A nanobody against a DUF7768 domain-containing protein

The binder covers a helical surface of the target, a DUF7768 domain-containing protein, where aromatic and aliphatic side chains lie beside a few polar and charged ones. Every structure and outcome here is computed by a predictive model, with no measurement of binding behind it.

Target sequence: MKKVYICSPYRPTGQNPEAERKRNVEKAQTACRLAIDAGYLPLAPHLYFTQMLNDDELFERFLGMAYGSLWLDEADEMWVIGTELSDGMKQELEYARKKNIPVTMKKV

Starting nanobody: EVQLVESGGGQVETGGSLRLSCQASGSISDSLLVAWFRQRPGKEREFVATIINSLFSITYGSSVKGRFTISRDNAKSTVYLQMNSLKPEDTAVYYCYALRGYAQSWGQGTQVTVSS

Predicted starting complex, target first:
């Protein structure tokens, strides 16, 4: 079974952060469902580690990103969700390119 | 488990520079995150700088950005903190941290004292 890393936004940037975060989580969940329906194992660290680590604490955010990179190391490919890339998404995309992980843009 | 030993601390005048080193007992190329923290007198430990090795990301705490530089030398299994334009507020015990696999390691710390 192929593993796909879900690269999508999590952190809000606007004036309504709780609603924006909720929409970002829902978008990531939708992308994971799309992966399941296509026969993939979805890897979505931002849906998982943010439950145990406080993404609003700088070091805990970077700790979560470090753990997420372990999951990215296990991925066969990456799906980038949407066309606007957060800073975290840009870093993950750059890492995937360096590791020669195939990248596909997806809409959800 | 990785053992970490800091060195390079000491006393320096305001405006001066110091370079801290953190020697690891094993390869740090496998470390997911390496970082420096500090504990100022009477304060809680605070974040200074980090490199996320697997993402090649570097970031700094706001109070040191532009003055401090974190770097690494994988061949020597060493992490560095170059501290420039030092201020009395930078007086602290500086700790090296590494997350390797799923194990966390802390150094014993090195004292930096910045005099007026």
């Amino acid at each position: 079974m192929k593993k796909v890393y879900i690269c999508s936004p999590y952190r809000p940037t606007g004036q309504n952060p709780e609603a924006e975060r909720k929409r970002n989580v829902e978008k990531a969940q939708t992308a994971c469902r799309l992966a399941i329906d296509a026969g993939y194992l979805p890897l979505a660290p931002h849906l998982y580690f943010t439950q145990m680590l406080n993404d609003d604490e700088l070091f805990e955010r970077f700790l979560g990103m470090a753990y997420g990179s372990l999951w990215l190391d296990e991925a066969d490919e990456m799906w980038v969700i949407g066309t606007e890339l957060s800073d975290g998404m840009k870093q993950e995309l750059e890492y995937a390119r360096k590791k020669n992980i195939p990248v596909t843009m997806k809409k959800v | 488990e990785v053992q970490l030993v800091e060195s390079g601390g000491g006393q320096v005048e305001t405006g001066g520079s110091l370079r801290l080193s953190c020697q690891a007992s094993g390869s740090i190329s496998d470390s997911l995150l390496v970082a420096w923290f500090r504990q100022r007198p009477g304060k809680e430990r605070e974040f200074v700088a980090t490199i996320i090795n697997s993402l090649f990301s570097i970031t700094y705490g706001s109070s040191v950005k532009g003055r401090f530089t974190i770097s690494r030398d994988n061949a020597k299994s060493t992490v560095y903190l170059q501290m420039n334009s030092l201020k009395p507020e930078d007086t602290a015990v500086y700790y090296c941290y590494a997350l390797r696999g799923y194990a966390q390691s802390w150094g014993q710390g090195t004292q930096v004292t910045v005099s007026s």

Numbering runs sequentially along each chain, without an antibody scheme. At the outset, the binder's CDR2 lies along target Phe62, Met65, Ala66, Ser69 and Tyr95, while CDR1, CDR3 and the framework reach target Leu58, Phe59, Tyr67 and Leu70, among others. Each candidate is compared with its parent, the best design so far. Replacements are always in the binder.

1. What does Ser54→Lys do in CDR2, where the serine hydrogen-bonds to target Ser69 and touches Tyr95? The modelled interface improves, and this candidate becomes the parent. Lysine gives up the hydrogen bond but lies against target Ser69, Leu70 and Tyr95 and forms a salt bridge with Asp73. Its length and positive charge probably suit this acidic spot.

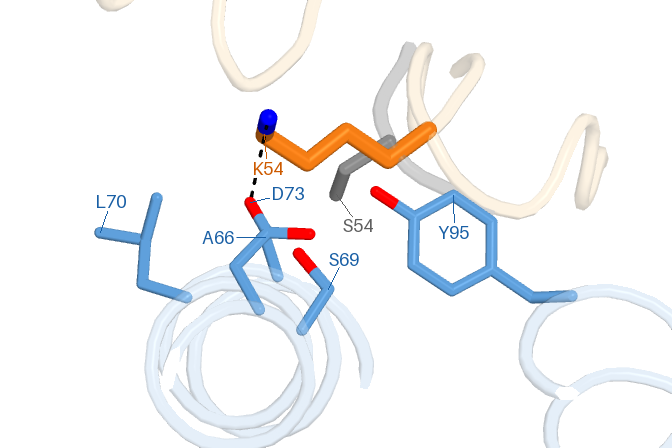
Ser54→Lys beside target Ser69, Leu70, Asp73 and Tyr95, with the old side chain in gray, the new one in orange and target residues in blue. The close-ups each come from a single predicted structure, whose polar contacts are dashed; the text counts only contacts that most of the models share.

2. How does Leu55→Phe/Gly101→Glu fare, given that the CDR2 leucine meets target Ser69 and Tyr95 and the CDR3 glycine has no steady contact? Predicted binding is improved, and both replacements are kept. Phe55 adds target Leu72 and Glu92 to the leucine's partners, and Glu101 reaches Leu70, although CDR1 loses some contacts. The ring may fill its site more fully, but this candidate cannot separate the two effects.

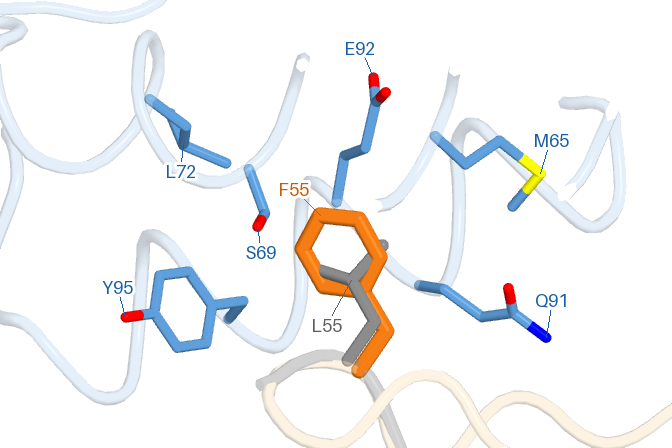
Leu55→Phe among target Ser69, Leu72, Glu92 and Tyr95.

3. What follows from Leu32→Phe/Leu33→Ile/Leu99→Met? In CDR1, Leu32 rests on target Leu70, and Leu33 on Phe59, Phe62 and Ala66; in CDR3, Leu99 meets target Tyr67. The modelled interface deteriorates sharply, and the parent stays. The binder can no longer be placed with confidence, so there are no new contacts to read. All three residues remain hydrophobic, which suggests that shape matters too.

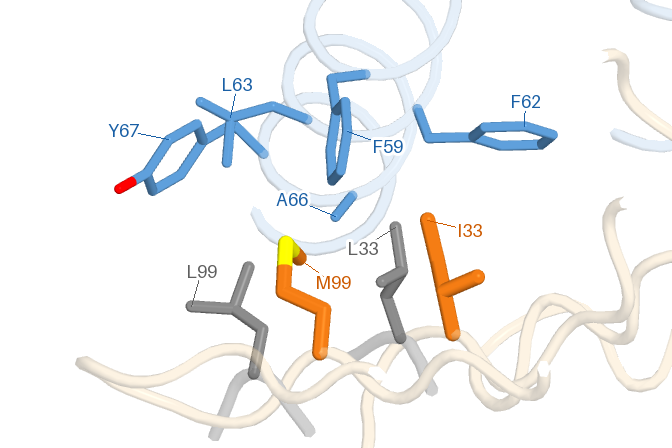
Leu33→Ile and Leu99→Met with target Phe59, Phe62, Ala66 and Tyr67.

4. And Leu32→Thr/Leu33→Ile, which changes the same CDR1 leucines over target Leu70, Phe59, Phe62 and Ala66? Predicted binding is greatly reduced, again without a reliable pose. Ile33 is common to this candidate and the previous one, so branching close to the backbone may fit poorly there, but it is never tested alone.

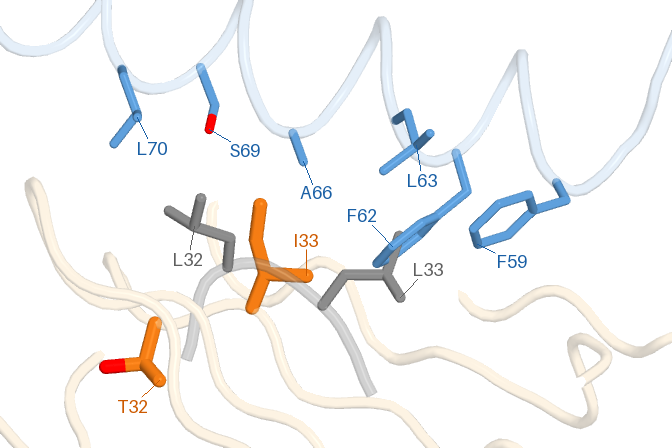
Leu32→Thr and Leu33→Ile with target Phe59, Phe62, Ala66 and Leu70.

5. What happens with Thr50→Tyr, at a CDR2 position that touches target Phe62? The modelled interface deteriorates severely, and the candidate is dropped. The model finds no convincing placement for it. With the neighbouring binder residues unchanged, the large ring or its hydroxyl may be hard to accommodate.

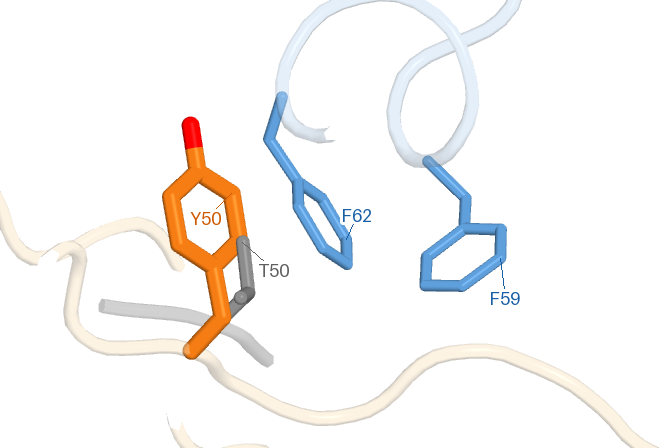
Thr50→Tyr near target Phe59 and Phe62.

6. How does Leu32→Tyr/Lys54→Arg compare, when the leucine contacts target Leu70 and the lysine meets Ser69 and Tyr95 while pairing with Asp73? Predicted binding is reduced, so the parent stands. Tyr32 still touches target Leu70, and Arg54 keeps the salt bridge and also reaches Leu70, while binder Glu101 loses it. The bulkier pair may crowd that spot, though neither replacement can be singled out.

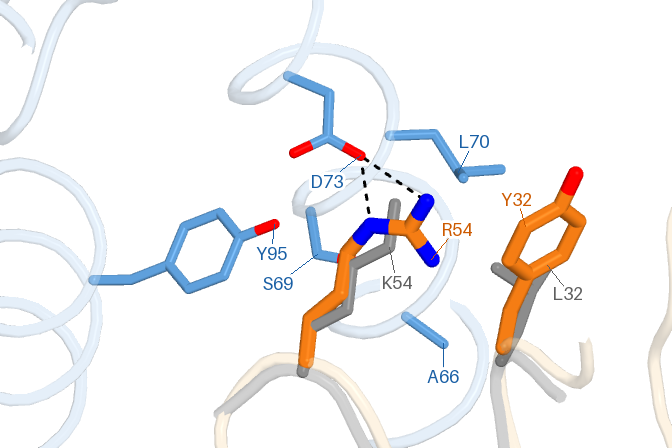
Leu32→Tyr and Lys54→Arg around target Ser69, Leu70, Asp73 and Tyr95.

7. What is the effect of Ile52→Gly, where the CDR2 isoleucine sits against target Phe62, Met65 and Ala66? The modelled interface deteriorates, and isoleucine is retained. Glycine only grazes target Phe62. Binder Phe56 picks up target Phe62 and Met65, and binder Ser57 loses its hydrogen bond to target Gln91. This hydrophobic patch appears to need a side chain at position 52.

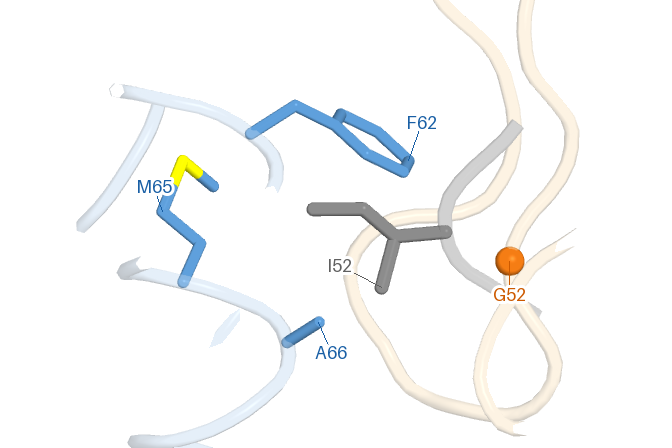
Ile52→Gly facing target Phe62, Met65 and Ala66.

8. What comes of Phe55→Trp, in place of a ring that contacts target Ser69, Leu72, Glu92 and Tyr95? Predicted binding is reduced, and phenylalanine stays. Tryptophan keeps most of those partners but trades target Glu92 for Gln91, and binder Glu101 comes away from target Leu70. The larger ring may sit less well, though so small a shift in contacts explains little.

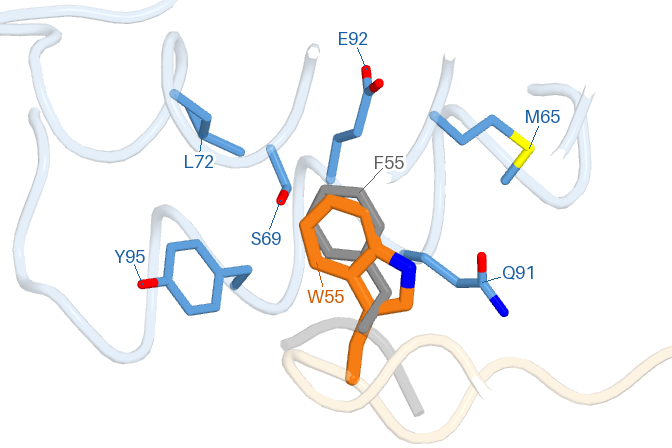
Phe55→Trp among target Ser69, Leu72, Gln91, Glu92 and Tyr95.

9. Where does Leu33→Tyr/Thr50→Phe lead, with the leucine on target Phe59, Phe62 and Ala66 and the threonine on Phe62? Predicted binding is essentially unchanged, and the parent is kept. Tyr33 meets target Leu63 and Ala66, while Phe50 spreads over Phe59, Phe62 and Leu63. Binder Leu32 gains contacts, and Tyr97 and Glu101 lose theirs, so gains and losses may cancel. A ring can evidently fit at position 50; the contrast with Tyr50 could reflect the missing hydroxyl or the accompanying change at 33.

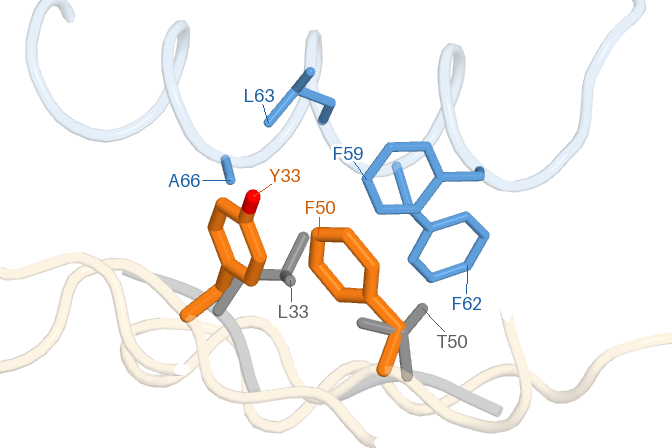
Leu33→Tyr and Thr50→Phe with target Phe59, Phe62, Leu63 and Ala66.

10. What about Ile52→Gly/Ile58→Ser in CDR2, where Ile52 covers target Phe62, Met65 and Ala66 and Ile58 just brushes Phe62? The modelled interface deteriorates drastically, leaving no trustworthy pose, and the pair is discarded. Gly52 alone does less harm, so Ser58 seems to add to the damage, perhaps by loosening an already flexible loop.

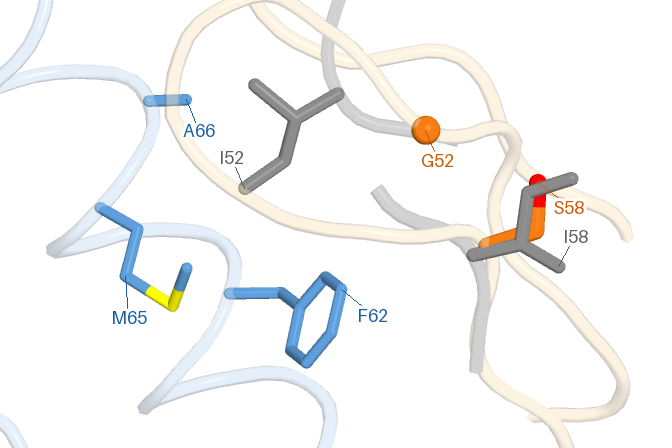
Ile52→Gly and Ile58→Ser, laid onto the parent's pose, with target Phe62, Met65 and Ala66.

11. What results from Lys54→Thr/Phe55→Asn, which replaces the partner of target Asp73 and the ring against Ser69, Leu72, Glu92 and Tyr95? Predicted binding is strongly reduced, and the parent remains. Thr54 hydrogen-bonds to target Ser69 and makes a backbone hydrogen bond with Tyr95, while Asn55 touches only Tyr95. These bonds apparently cannot make up for losing the salt bridge and the aromatic packing together.

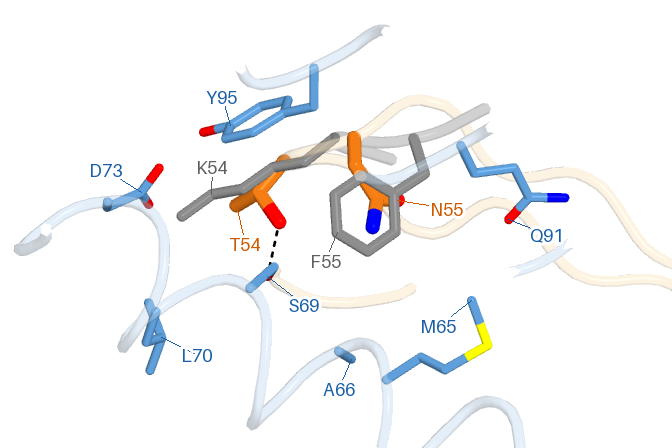
Lys54→Thr and Phe55→Asn with target Ser69, Asp73 and Tyr95.

12. How does Ile52→Val/Ser57→Ala/Ile58→Thr turn out? Ile52 lies on target Phe62, Met65 and Ala66, Ser57 touches Phe62 and hydrogen-bonds to Gln91, and Ile58 skims Phe62. The modelled interface improves, and all three pass into the new parent. Val52 keeps the isoleucine's partners, Ala57 keeps Phe62 without the hydrogen bond, and Thr58 remains marginal. Binder Phe55 now reaches target Met65, so the trimmed loop may settle closer, though the credit cannot be divided.

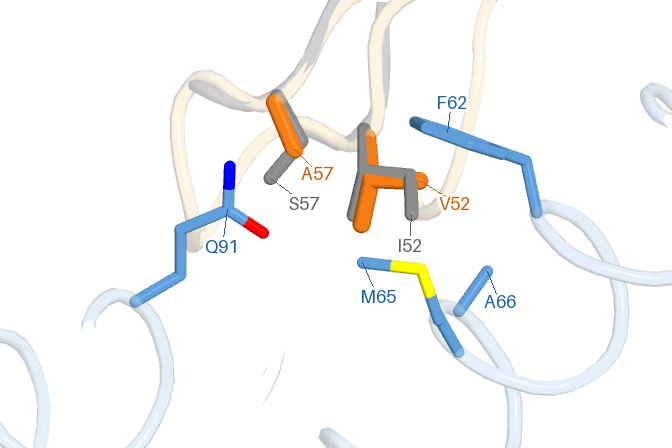
Ile52→Val and Ser57→Ala with target Phe62, Met65, Ala66 and Gln91.

13. Does Phe56→Asp/Arg100→Gly make a difference, when the CDR2 phenylalanine hardly reaches target Lys98 and the CDR3 arginine has no lasting partner? Predicted binding is improved, and this candidate takes over as parent. Neither new residue holds a steady contact, so contacts do not explain the gain. Shedding an exposed hydrophobic ring or shifting the binder's charge could play a part.

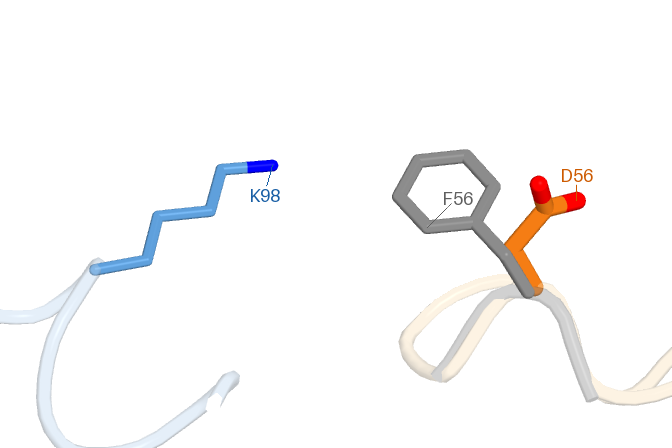
Phe56→Asp with target Lys98.

14. What does Ser31→Met/Tyr102→Gly/Gln104→Val change, at one CDR1 and two CDR3 positions with no steady target contact in the parent? Predicted binding stays about level, and none is adopted. The new residues also stay clear of the target, which probably explains the indifference.

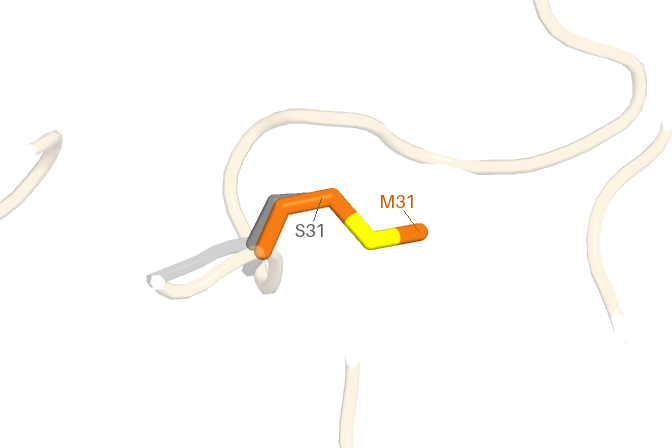
Ser31→Met, with no target residue close enough to draw.

15. What happens when Glu101→Gln removes the charge from the CDR3 residue touching target Leu70? Predicted binding is practically unchanged, and glutamate stays. Glutamine makes no steady contact, so both the charge and the contact look dispensable. This hints that Phe55 supplied most of the gain in candidate 2.

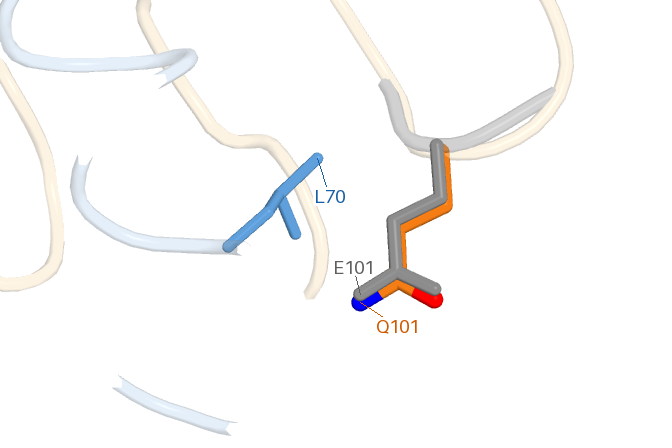
Glu101→Gln with target Leu70.

16. How does Ser31→Met/Gln104→Val do on its own, replacing two residues that make no regular contact with the target? The modelled interface holds about steady, and the parent is retained. Neither hydrophobic side chain finds a partner, presumably because both lie outside the interface.

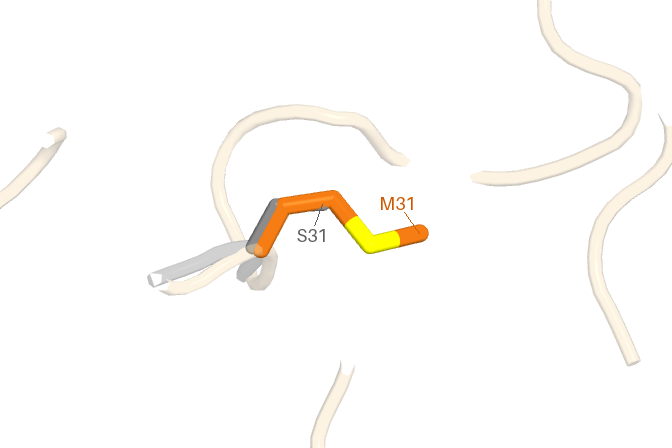
Ser31→Met, without any target residue in drawing range.

17. And Tyr102→Gly/Ala103→Ser, at CDR3 positions that lack a steady partner on the target? Predicted binding is much the same, so the pair is not taken up. Neither new residue engages the target. Binder Tyr102 touches target Tyr67 in the starting design, but its ring seems expendable in this parent.

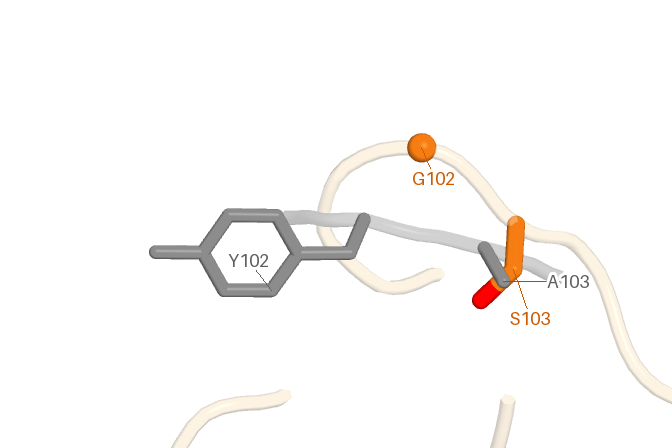
Tyr102→Gly and Ala103→Ser, with no target residue near enough to show.

The best design overall is candidate 13, carrying Ile52→Val/Ser54→Lys/Leu55→Phe/Phe56→Asp/Ser57→Ala/Ile58→Thr/Arg100→Gly/Gly101→Glu. Its predicted binding is greatly improved over the start, and its interface is modelled with confidence.

Final sequence: EVQLVESGGGQVETGGSLRLSCQASGSISDSLLVAWFRQRPGKEREFVATIVNKFDATTYGSSVKGRFTISRDNAKSTVYLQMNSLKPEDTAVYYCYALGEYAQSWGQGTQVTVSS

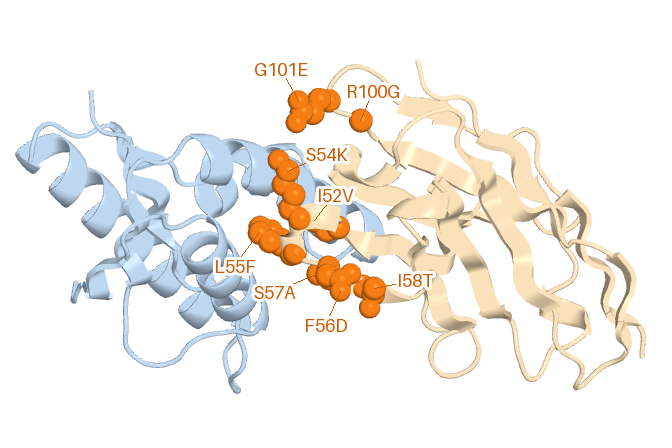
The final complex, with the target in pale blue, the binder in pale orange and side chains that differ from the start as orange spheres.

The predictions favor an interface led by CDR2. Binder position 54 suits a lysine that pairs with target Asp73. Position 55 suits a phenylalanine against target Met65, Ser69, Leu72, Gln91, Glu92 and Tyr95, and position 52 a compact hydrophobic side chain over target Phe62, Met65 and Ala66. Around this core, binder Leu33, Phe37, Phe47 and Tyr97 gather on target Phe59, binder Thr50 and Thr59 meet target Phe62, and binder Leu32 and Leu99 cover target Leu70 and Tyr67 respectively. Binder positions 31 and 101 to 104 tolerate the changes tried.

The predictions weigh against glycine at 52, tryptophan at 55, tyrosine alone at 50 and small polar residues at 54 and 55 together. They also disfavor Tyr32 paired with Arg54, and both combinations containing Ile33.